# Interface mutations in a minibinder against LexA

The starting design is a 74-residue minibinder modelled with a short strand and a helix lying against the LexA repressor of Candidatus Dojkabacteria.

Target sequence: MSVTTSPVGFASPAEDVMERSLDLHELLVKHPAATFFVRVSGNQLAVKGIFTDDILIVDRSLKPTINSLIVAIIEGDFVLGYFNSFSKKDNLEVWGVVVSLIRENL

Starting design: DEEEDEDYVRVEPEFSPEQYELMKKLAKDAGLEDEFLRILRAAAEAEGDEEGRRRARFYLMFFRDYLLAKKKKQ

The predicted pose of the binder on its target:
């Protein structure tokens, strides 16, 4: 194991400061082994500001809270929604918690 | 009332050509190329099961992050 409390998102302090001062993966991904990228396919959440082709950074190590935006599995289908919106679903499987959103087509 | 409600939306795994090439290199270096190829086949194979392909594509994203974490520890 490397330094036990090394900050996530930082390169080796002495060697790479100038060359790796901006590493977007390390900046945005706090738990690399548990982090995934998914693309929104539809506009069902457009009124909440979430549009088709948005890219979401999902962290599978986090536990959802009532206000979390999550990816869940419902009958084998991967879907995005707010955790509290799924309260009526039986057999909900939370797959991961959304931590960031990237929109490419401004 | 529940079947028409739109409180959620489908998502698809995001997997760029550059990430594919990185995964191939990392899998080879880790001795996991056979496992990588099996997952790729499941993600791409046209058995007509779109849900199976989607799940395999999600597994590829998990596999990528596993490989990155494994390389960083070496």
């Amino acid at each position: 194991m490397s330094v036990t409390t090394s900050p996530v998102g930082f390169a080796s302090p002495a060697e790479d400061v100038m060359e790796r001062s901006l590493d977007l993966h390390e900046l945005l991904v706090k738990h690399p082994a548990a982090t995934f990228f998914v693309r929104v396919s539809g506009n069902q959440l457009a009124v909440k500001g979430i549009f088709t082709d948005d890219i979401l950074i999902v962290d599978r190590s986090l536990k959802p809270t009532i206000n979390s935006l999550i990816v869940a599995i419902i009958e084998g289908d991967f879907v995005l929604g707010y955790f509290n919106s799924f309260s009526k679903k039986d057999n909900l499987e939370v797959w991961g918690v959304v931590v960031s959103l990237i929109r490419e087509n401004l | 009332d529940e079947e028409e409600d739109e409180d959620y939306v489908r998502v698809e795994p995001e997997f760029s050509p550059e990430q594919y090439e990185l995964m191939k290199k990392l899998a080879k270096d880790a001795g996991l190329e056979d496992e990588f190829l099996r997952i790729l086949r499941a993600a791409a194979e046209a058995e007509g099961d779109e849900e199976g392909r989607r799940r395999a594509r999600f597994y590829l994203m998990f596999f990528r992050d596993y490989l990155l974490a494994k390389k960083k520890k070496q």

The binder's Val9 to Glu14 segment forms backbone hydrogen bonds with target Phe37, Arg39, Ser41, Phe78 and Leu80. On the binder's third helix, Phe58 and Met61 rest against target Phe78 and Phe36, respectively. All structures are computer-generated, and effects on binding are predicted from them rather than measured. Each binder mutant is compared with the working design, the best so far.

## 1. p.Phe58Ala

The mutation p.Phe58Ala is predicted to weaken binding. Binder Phe58 lies against target Phe78, and with alanine the binder has no reliable placement. A methyl group probably replaces too little of the aromatic ring's surface.

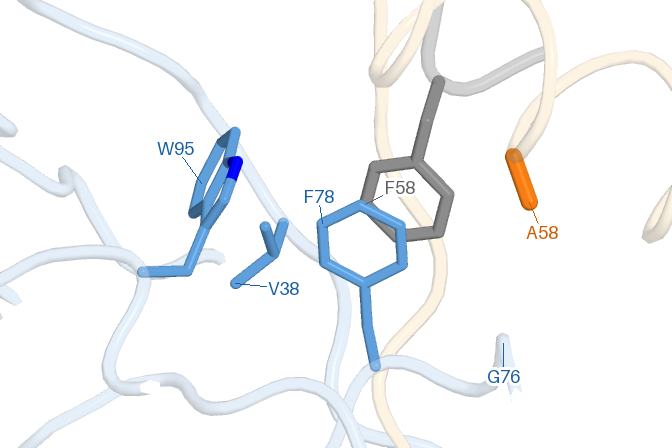
The p.Phe58Ala site near target Phe78 and Trp95, with the old side chain gray, the new one orange and target residues blue. The close-ups each come from a single predicted structure, whose polar contacts are dashed; a bond that most other predictions lack is treated as absent in the text.

## 2. p.Asp7Tyr/p.Glu12Ala/p.Glu14Asn/p.Phe62Leu

With p.Asp7Tyr/p.Glu12Ala/p.Glu14Asn/p.Phe62Leu, predicted affinity is lower. Previously, binder Asp7 touches target Ser85, binder Glu12 and Glu14 engage target Arg39 through a backbone bond and a salt bridge, and binder Phe62 has no consistent contact. The mutant's position is uncertain, and no single mutation can be blamed.

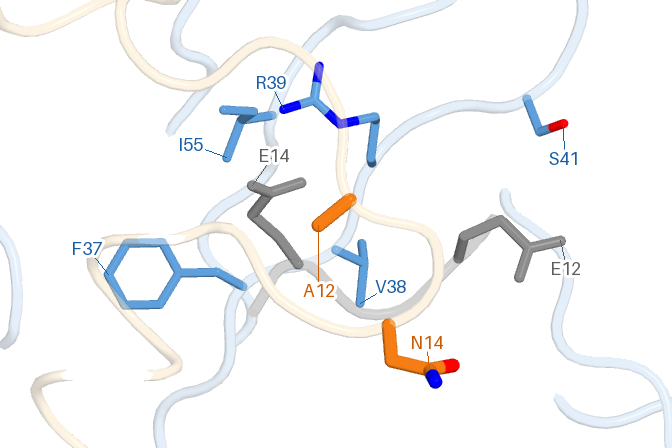
The mutations p.Glu14Asn/p.Glu12Ala, overlaid on the earlier design's pose, beside target Phe37, Arg39 and Ile55.

## 3. p.Tyr8Trp

Predicted affinity is essentially unchanged by p.Tyr8Trp. The binder's new indole keeps the tyrosine's contacts with target Val79, Phe86 and Lys89 but loses target Ile74. This patch seems to accept either ring, and the tyrosine stays.

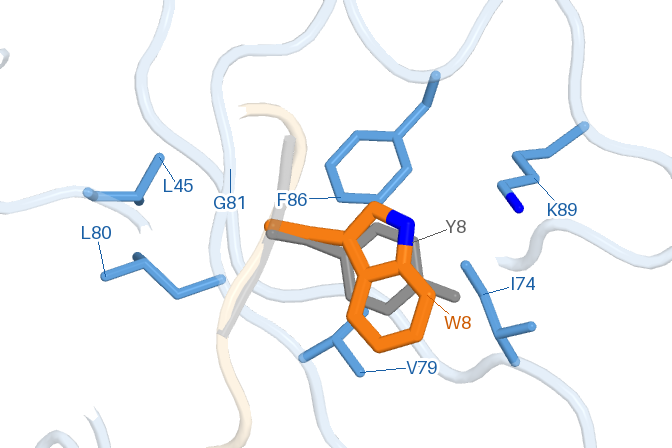
The p.Tyr8Trp site among target Ile74, Val79, Phe86 and Lys89.

## 4. p.Asp5His/p.Val9Pro/p.Asp65Val/p.Leu68Val

The combination p.Asp5His/p.Val9Pro/p.Asp65Val/p.Leu68Val is predicted to strengthen binding greatly and becomes the working design. Where binder Asp5 has no lasting contact, His5 meets target Ile74 and Val79 and hydrogen-bonds to target Gln44 and Asp77. Binder Pro9 retains valine's contacts with target Val40, Gly42, Gln44, Leu45 and Leu80, perhaps while stiffening the loop.

Binder Val65 settles against target Phe36, a nonpolar ring that aspartate only grazes, and binder Val68 just reaches target Ala33. Binder Tyr8 gains hydrogen bonds to target Gln44 and Ser85, although binder Arg54 loses its salt bridge to target Asp77. This mutant alone cannot apportion the gain.

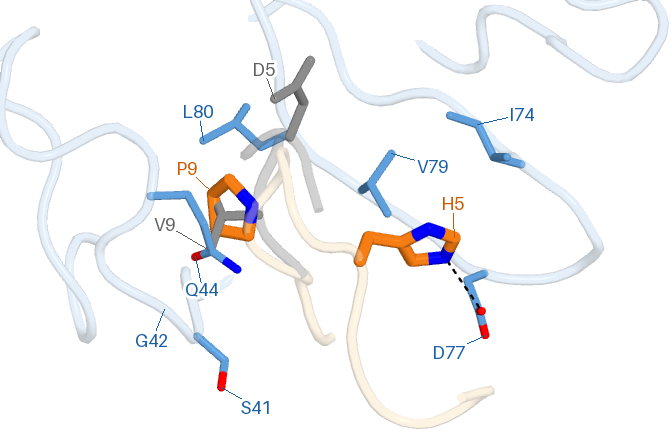
The mutations p.Val9Pro/p.Asp5His with target Gln44, Ile74, Asp77, Val79 and Leu80.

## 5. p.Glu14Val

The mutation p.Glu14Val leaves predicted affinity about level. Valine keeps the backbone bond and packing with target Phe37 but gives up target Ile55 and the salt bridge to target Arg39. That charge pair may contribute little net benefit. The glutamate is kept.

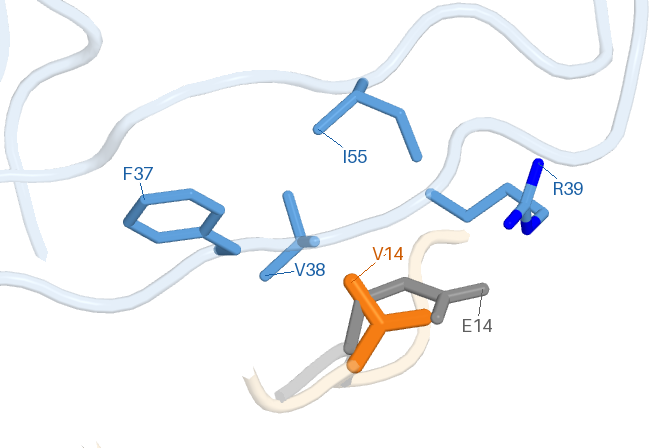
The p.Glu14Val site beside target Phe37, Arg39 and Ile55.

## 6. p.Glu12Phe

Predicted affinity is much lower with p.Glu12Phe. The backbone bond to target Arg39 survives and the ring adds contact with target Ser41, while binder Tyr8 loses target Ile74. A hydrophobic ring may suit this polar spot poorly, but the contacts do not explain so large a drop.

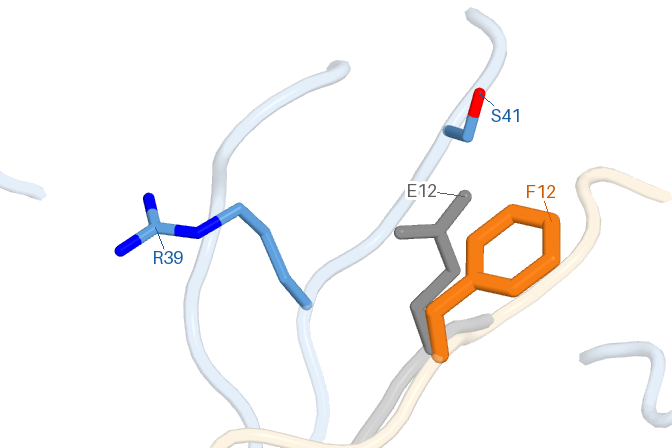
The p.Glu12Phe site next to target Arg39 and Ser41.

## 7. p.Gln19His

The mutation p.Gln19His is predicted to weaken binding sharply. In the binder's first helix, glutamine brushes target Thr35 and Phe37, whereas histidine sits more fully against the latter. Binder Glu14 also stops packing against target Arg39. These small shifts leave the size of the loss unexplained.

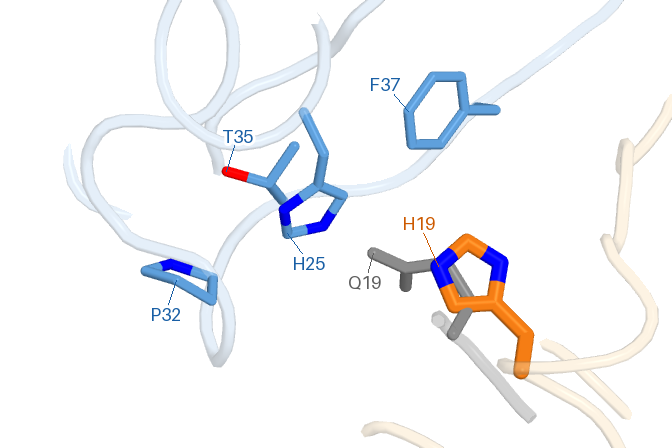
The p.Gln19His site near target Thr35 and Phe37.

## 8. p.Glu2Tyr/p.Tyr8Phe/p.Arg10His/p.Tyr20Phe

For p.Glu2Tyr/p.Tyr8Phe/p.Arg10His/p.Tyr20Phe, predicted affinity is lower. Binder Phe8 lacks a hydroxyl and loses the hydrogen bond to the backbone of target Ser85. Binder His10 touches target Asp77 without arginine's salt bridge. Either polar loss could matter, while binder positions 2 and 20 have no stable target contact before or after.

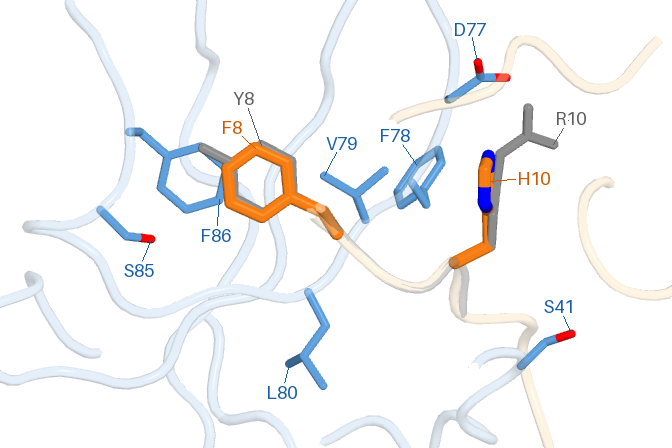
The mutations p.Tyr8Phe/p.Arg10His with target Asp77, Val79, Ser85 and Phe86.

## 9. p.Glu2Asn/p.Glu6Ile/p.Arg10Trp/p.Phe58Ala

Together, p.Glu2Asn/p.Glu6Ile/p.Arg10Trp/p.Phe58Ala give much lower predicted affinity. Binder Trp10 leans on target Ser41, and target Asp77 loses its bonds to binder positions 5 and 10, pairing with binder Arg55 instead. Binder Ala58 still meets target Phe78 with a smaller side chain, and binder positions 2 and 6 make little or no contact. Disturbed polar pairing and the missing phenyl ring may both contribute.

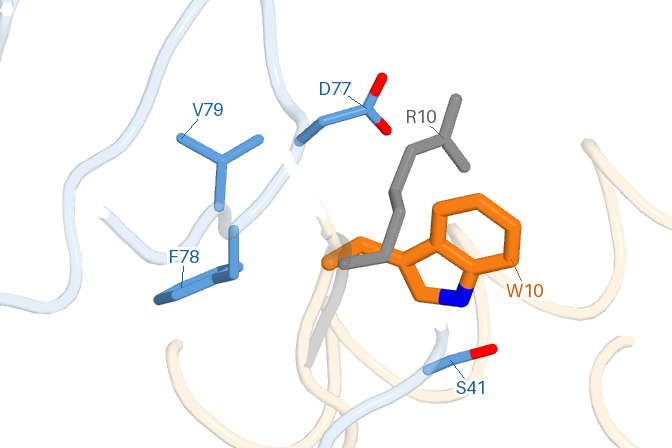
The p.Arg10Trp site beside target Ser41 and Asp77.

## 10. p.Arg64Lys

With p.Arg64Lys, predicted affinity is higher, and the mutation joins the working design. Like arginine, lysine hydrogen-bonds to the backbone of target Pro32 and Thr35 and lies along target Phe36, but at target Ala33 packing replaces a hydrogen bond. Binder Leu22 and Val68 now rest on target Pro32 and Ala33, respectively, suggesting that the slimmer cation lets the helices seat more closely.

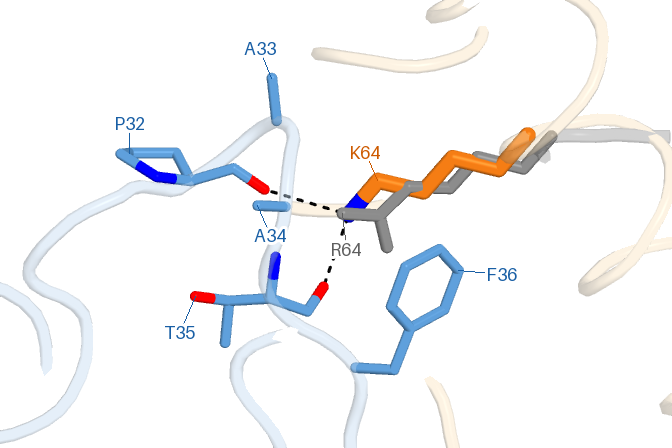
The p.Arg64Lys site with target Pro32, Ala33, Thr35 and Phe36.

## 11. p.Tyr8Trp

In the updated working design, p.Tyr8Trp again makes little difference to predicted affinity. Tryptophan preserves the contacts with target Ile74, Val79 and Phe86, adds target Leu80 and still hydrogen-bonds to target Ser85. Both side chains offer a ring and a donor, which may make them interchangeable. Tyrosine is retained.

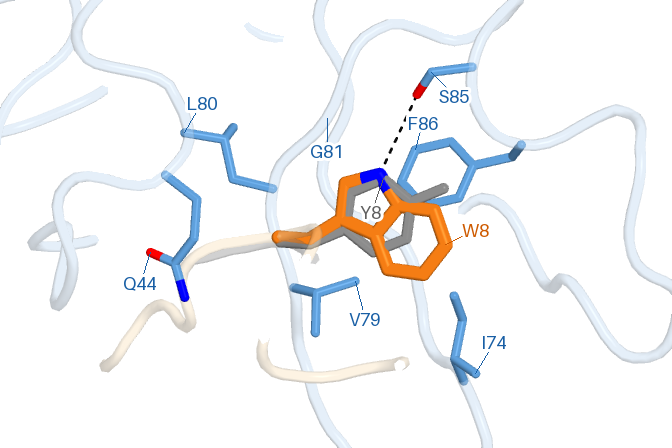
The p.Tyr8Trp site among target Ile74, Val79, Ser85 and Phe86.

## 12. p.Pro9Val

The reversion p.Pro9Val is predicted to weaken binding. Valine touches the same target residues as proline, but binder Tyr8 loses its hydrogen bonds to target Gln44 and Ser85, and binder Val11 trades target Val71 for target Arg39. This isolates a benefit of proline, probably from shaping the backbone so that its neighbours engage.

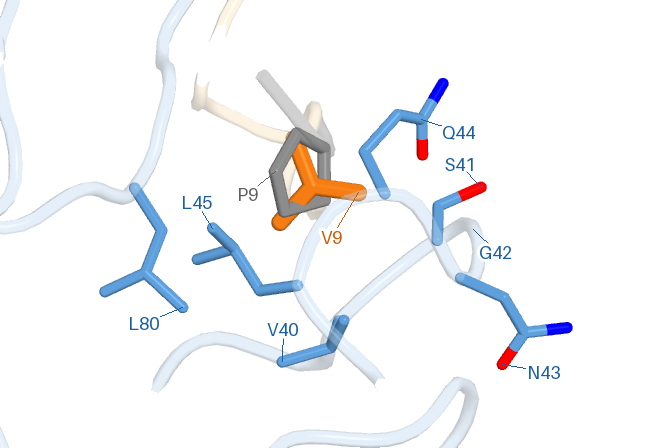
The p.Pro9Val site against target Val40, Gln44, Leu45 and Leu80.

## 13. p.Pro9Tyr/p.Glu14Gln/p.Ser16Glu/p.Leu22Phe

Predicted affinity is far lower for p.Pro9Tyr/p.Glu14Gln/p.Ser16Glu/p.Leu22Phe, and no dependable binding mode emerges. Tyrosine may be too large for proline's niche by target Leu45 and Leu80. However, the other mutations alter binder residues facing target Arg39, His25 and Pro32, so the cause is unresolved.

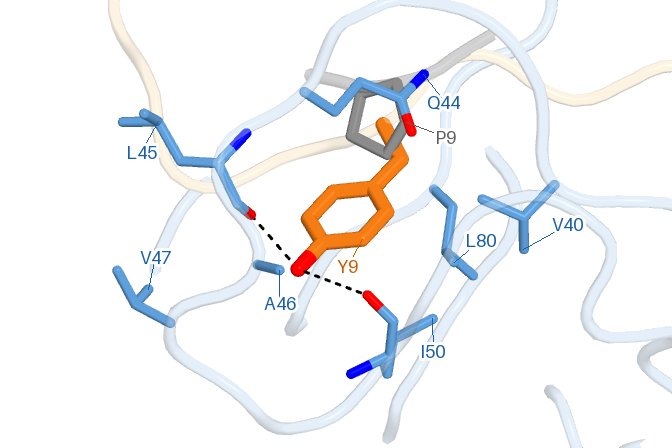
The p.Pro9Tyr site with target Val40, Leu45 and Leu80.

## 14. p.Asp7Lys

The charge reversal p.Asp7Lys has no clear effect on predicted affinity and is not adopted. Either residue in this binder loop only skims target Gln44, so its charge probably matters little.

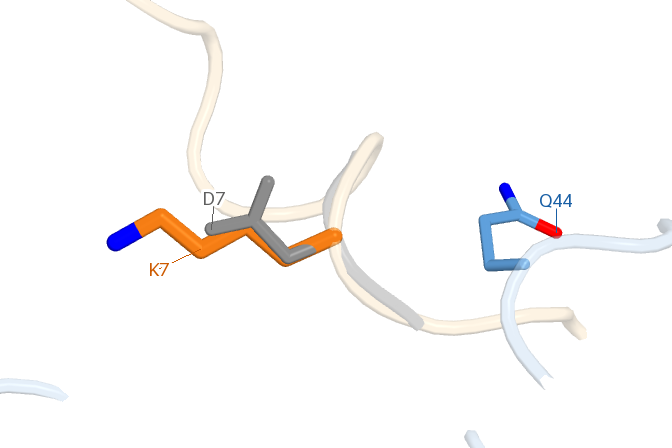
The p.Asp7Lys site near target Gln44.

## 15. p.Asp7Asn/p.Arg10Pro/p.Glu14Lys/p.Glu18Leu

The set p.Asp7Asn/p.Arg10Pro/p.Glu14Lys/p.Glu18Leu lowers predicted affinity. Binder Pro10 and Lys14 keep backbone bonds to the target, but the salt bridges to target Asp77 and Arg39 disappear, and lysine may repel that arginine. Binder Asn7 remains peripheral, and binder Leu18 touches target His25 as glutamate does. Poorer charge matching is a plausible cause.

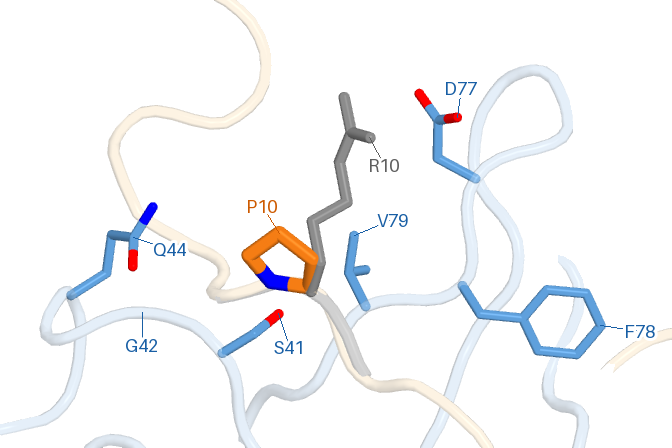
The p.Arg10Pro site beside target Ser41 and Asp77.

## 16. p.Glu45Ala

With p.Glu45Ala, predicted affinity stays about the same. Neither residue at this position in the binder's second helix makes sustained contact with the target, and the working design is unchanged.

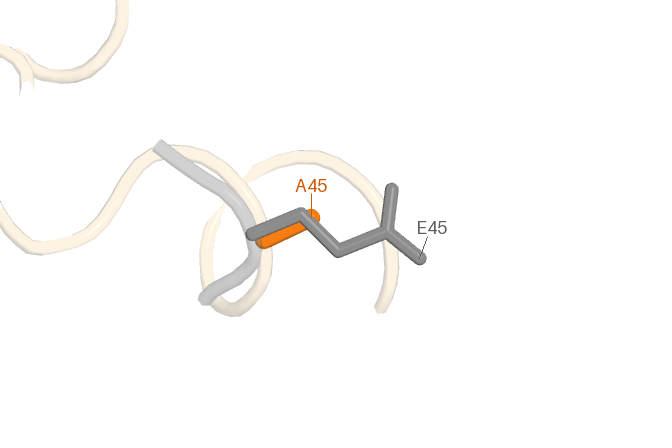
The p.Glu45Ala site, with no target residue near enough to draw.

## 17. p.Tyr8Leu/p.Val11Tyr/p.Leu22Asn/p.Lys64Tyr

The mutant p.Tyr8Leu/p.Val11Tyr/p.Leu22Asn/p.Lys64Tyr is predicted to bind far more weakly and cannot be placed with confidence. Binder Val11 normally fits among target Val38, Val71 and Phe78, where tyrosine may be crowded. The binder also loses its ring at position 8 and two side chains that meet target Pro32, so several causes are possible.

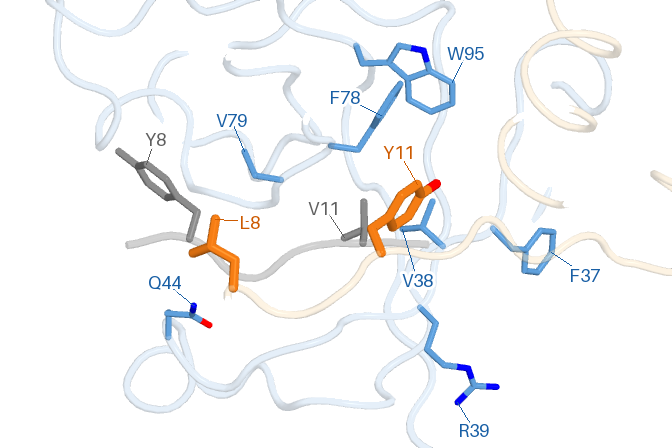
The mutations p.Tyr8Leu/p.Val11Tyr, overlaid on the earlier design's pose, with target Val38, Phe78 and Val79.

## 18. p.Pro9Phe

On its own, p.Pro9Phe makes predicted affinity much lower. Proline nestles against target Val40, Leu45 and Leu80, whereas the phenylalanine mutant finds no convincing placement. Since valine fits here at a smaller cost, excess bulk probably compounds the loss of proline's rigidity.

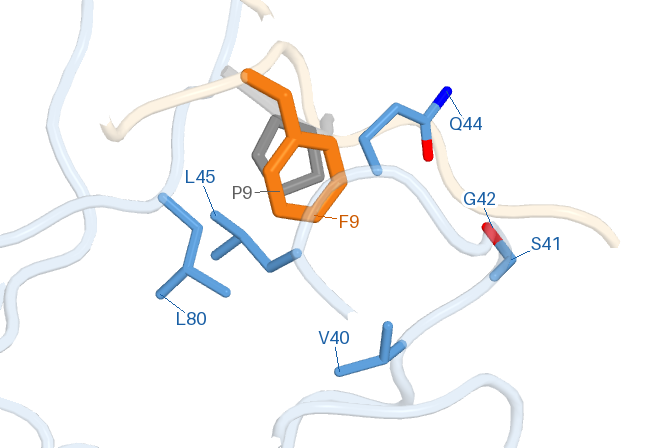
The p.Pro9Phe site among target Val40, Gln44, Leu45 and Leu80.

## 19. p.Glu12Phe/p.Gln19Trp/p.Phe58Met/p.Val68Tyr

The combination p.Glu12Phe/p.Gln19Trp/p.Phe58Met/p.Val68Tyr is predicted to weaken binding severely. The original residues contact target Arg39, Phe37, Phe78 and Ala33, respectively, but the mutant's arrangement is too uncertain to assign contacts. Although p.Glu12Phe is unfavourable alone, extra bulk at binder positions 19 and 68 or the lost ring at 58 may add to the effect.

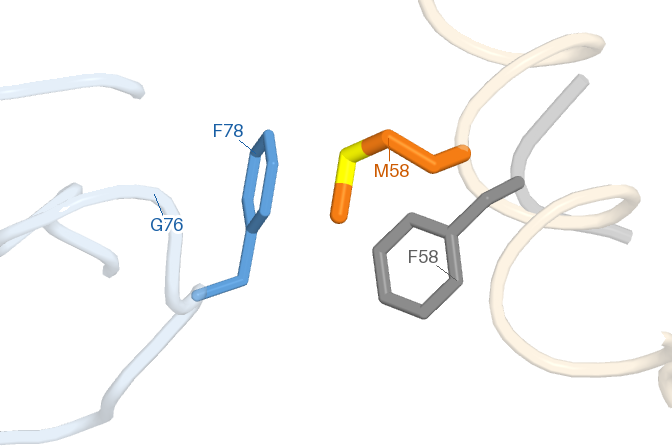
The mutation p.Phe58Met, overlaid on the earlier design's pose, near target Gly76 and Phe78.

## Final design and target preferences

The best design is mutant 10, which carries p.Asp5His/p.Val9Pro/p.Arg64Lys/p.Asp65Val/p.Leu68Val. Its interface is modelled with confidence, and its predicted affinity is much higher than that of the starting design.

Final sequence: DEEEHEDYPRVEPEFSPEQYELMKKLAKDAGLEDEFLRILRAAAEAEGDEEGRRRARFYLMFFKVYLVAKKKKQ

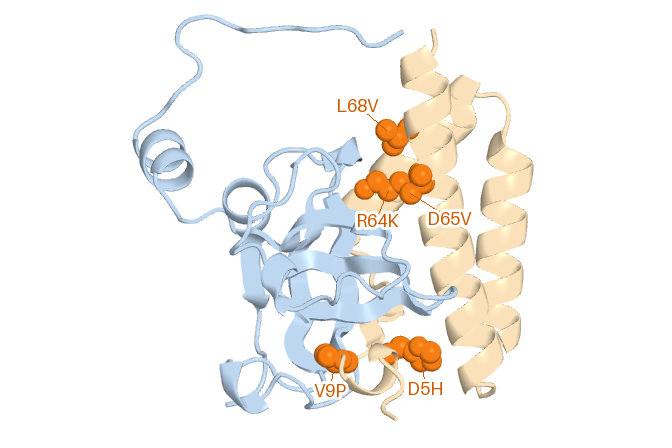
The final complex, with the target pale blue, the binder pale orange and side chains that differ from the start as orange spheres.

The predictions favour a binder whose residues 9 to 14 pair with the target's backbone. In and around this segment, they prefer tyrosine or tryptophan at binder position 8 and proline at 9. Combined mutants also suggest keeping binder Arg10 opposite target Asp77 and a compact hydrophobic residue at binder position 11. Binder position 14 accepts glutamate or valine, and positions 7 and 45 tolerate the changes tried singly.

On the binder's helices, the favoured arrangement has Phe58 against target Phe78 and Lys64 bonding to the backbone of target Pro32 and Thr35. Nonpolar binder Met61, Val65 and Val68 cover the patch around target Phe36 and Ala33, though their separate contributions, like that of binder His5, are untested.

The predictions disfavour aromatic bulk at binder position 9, phenylalanine for Glu12, histidine for Gln19 and alanine for Phe58. Overall, they favour close-fitting side chains around an intact backbone pairing.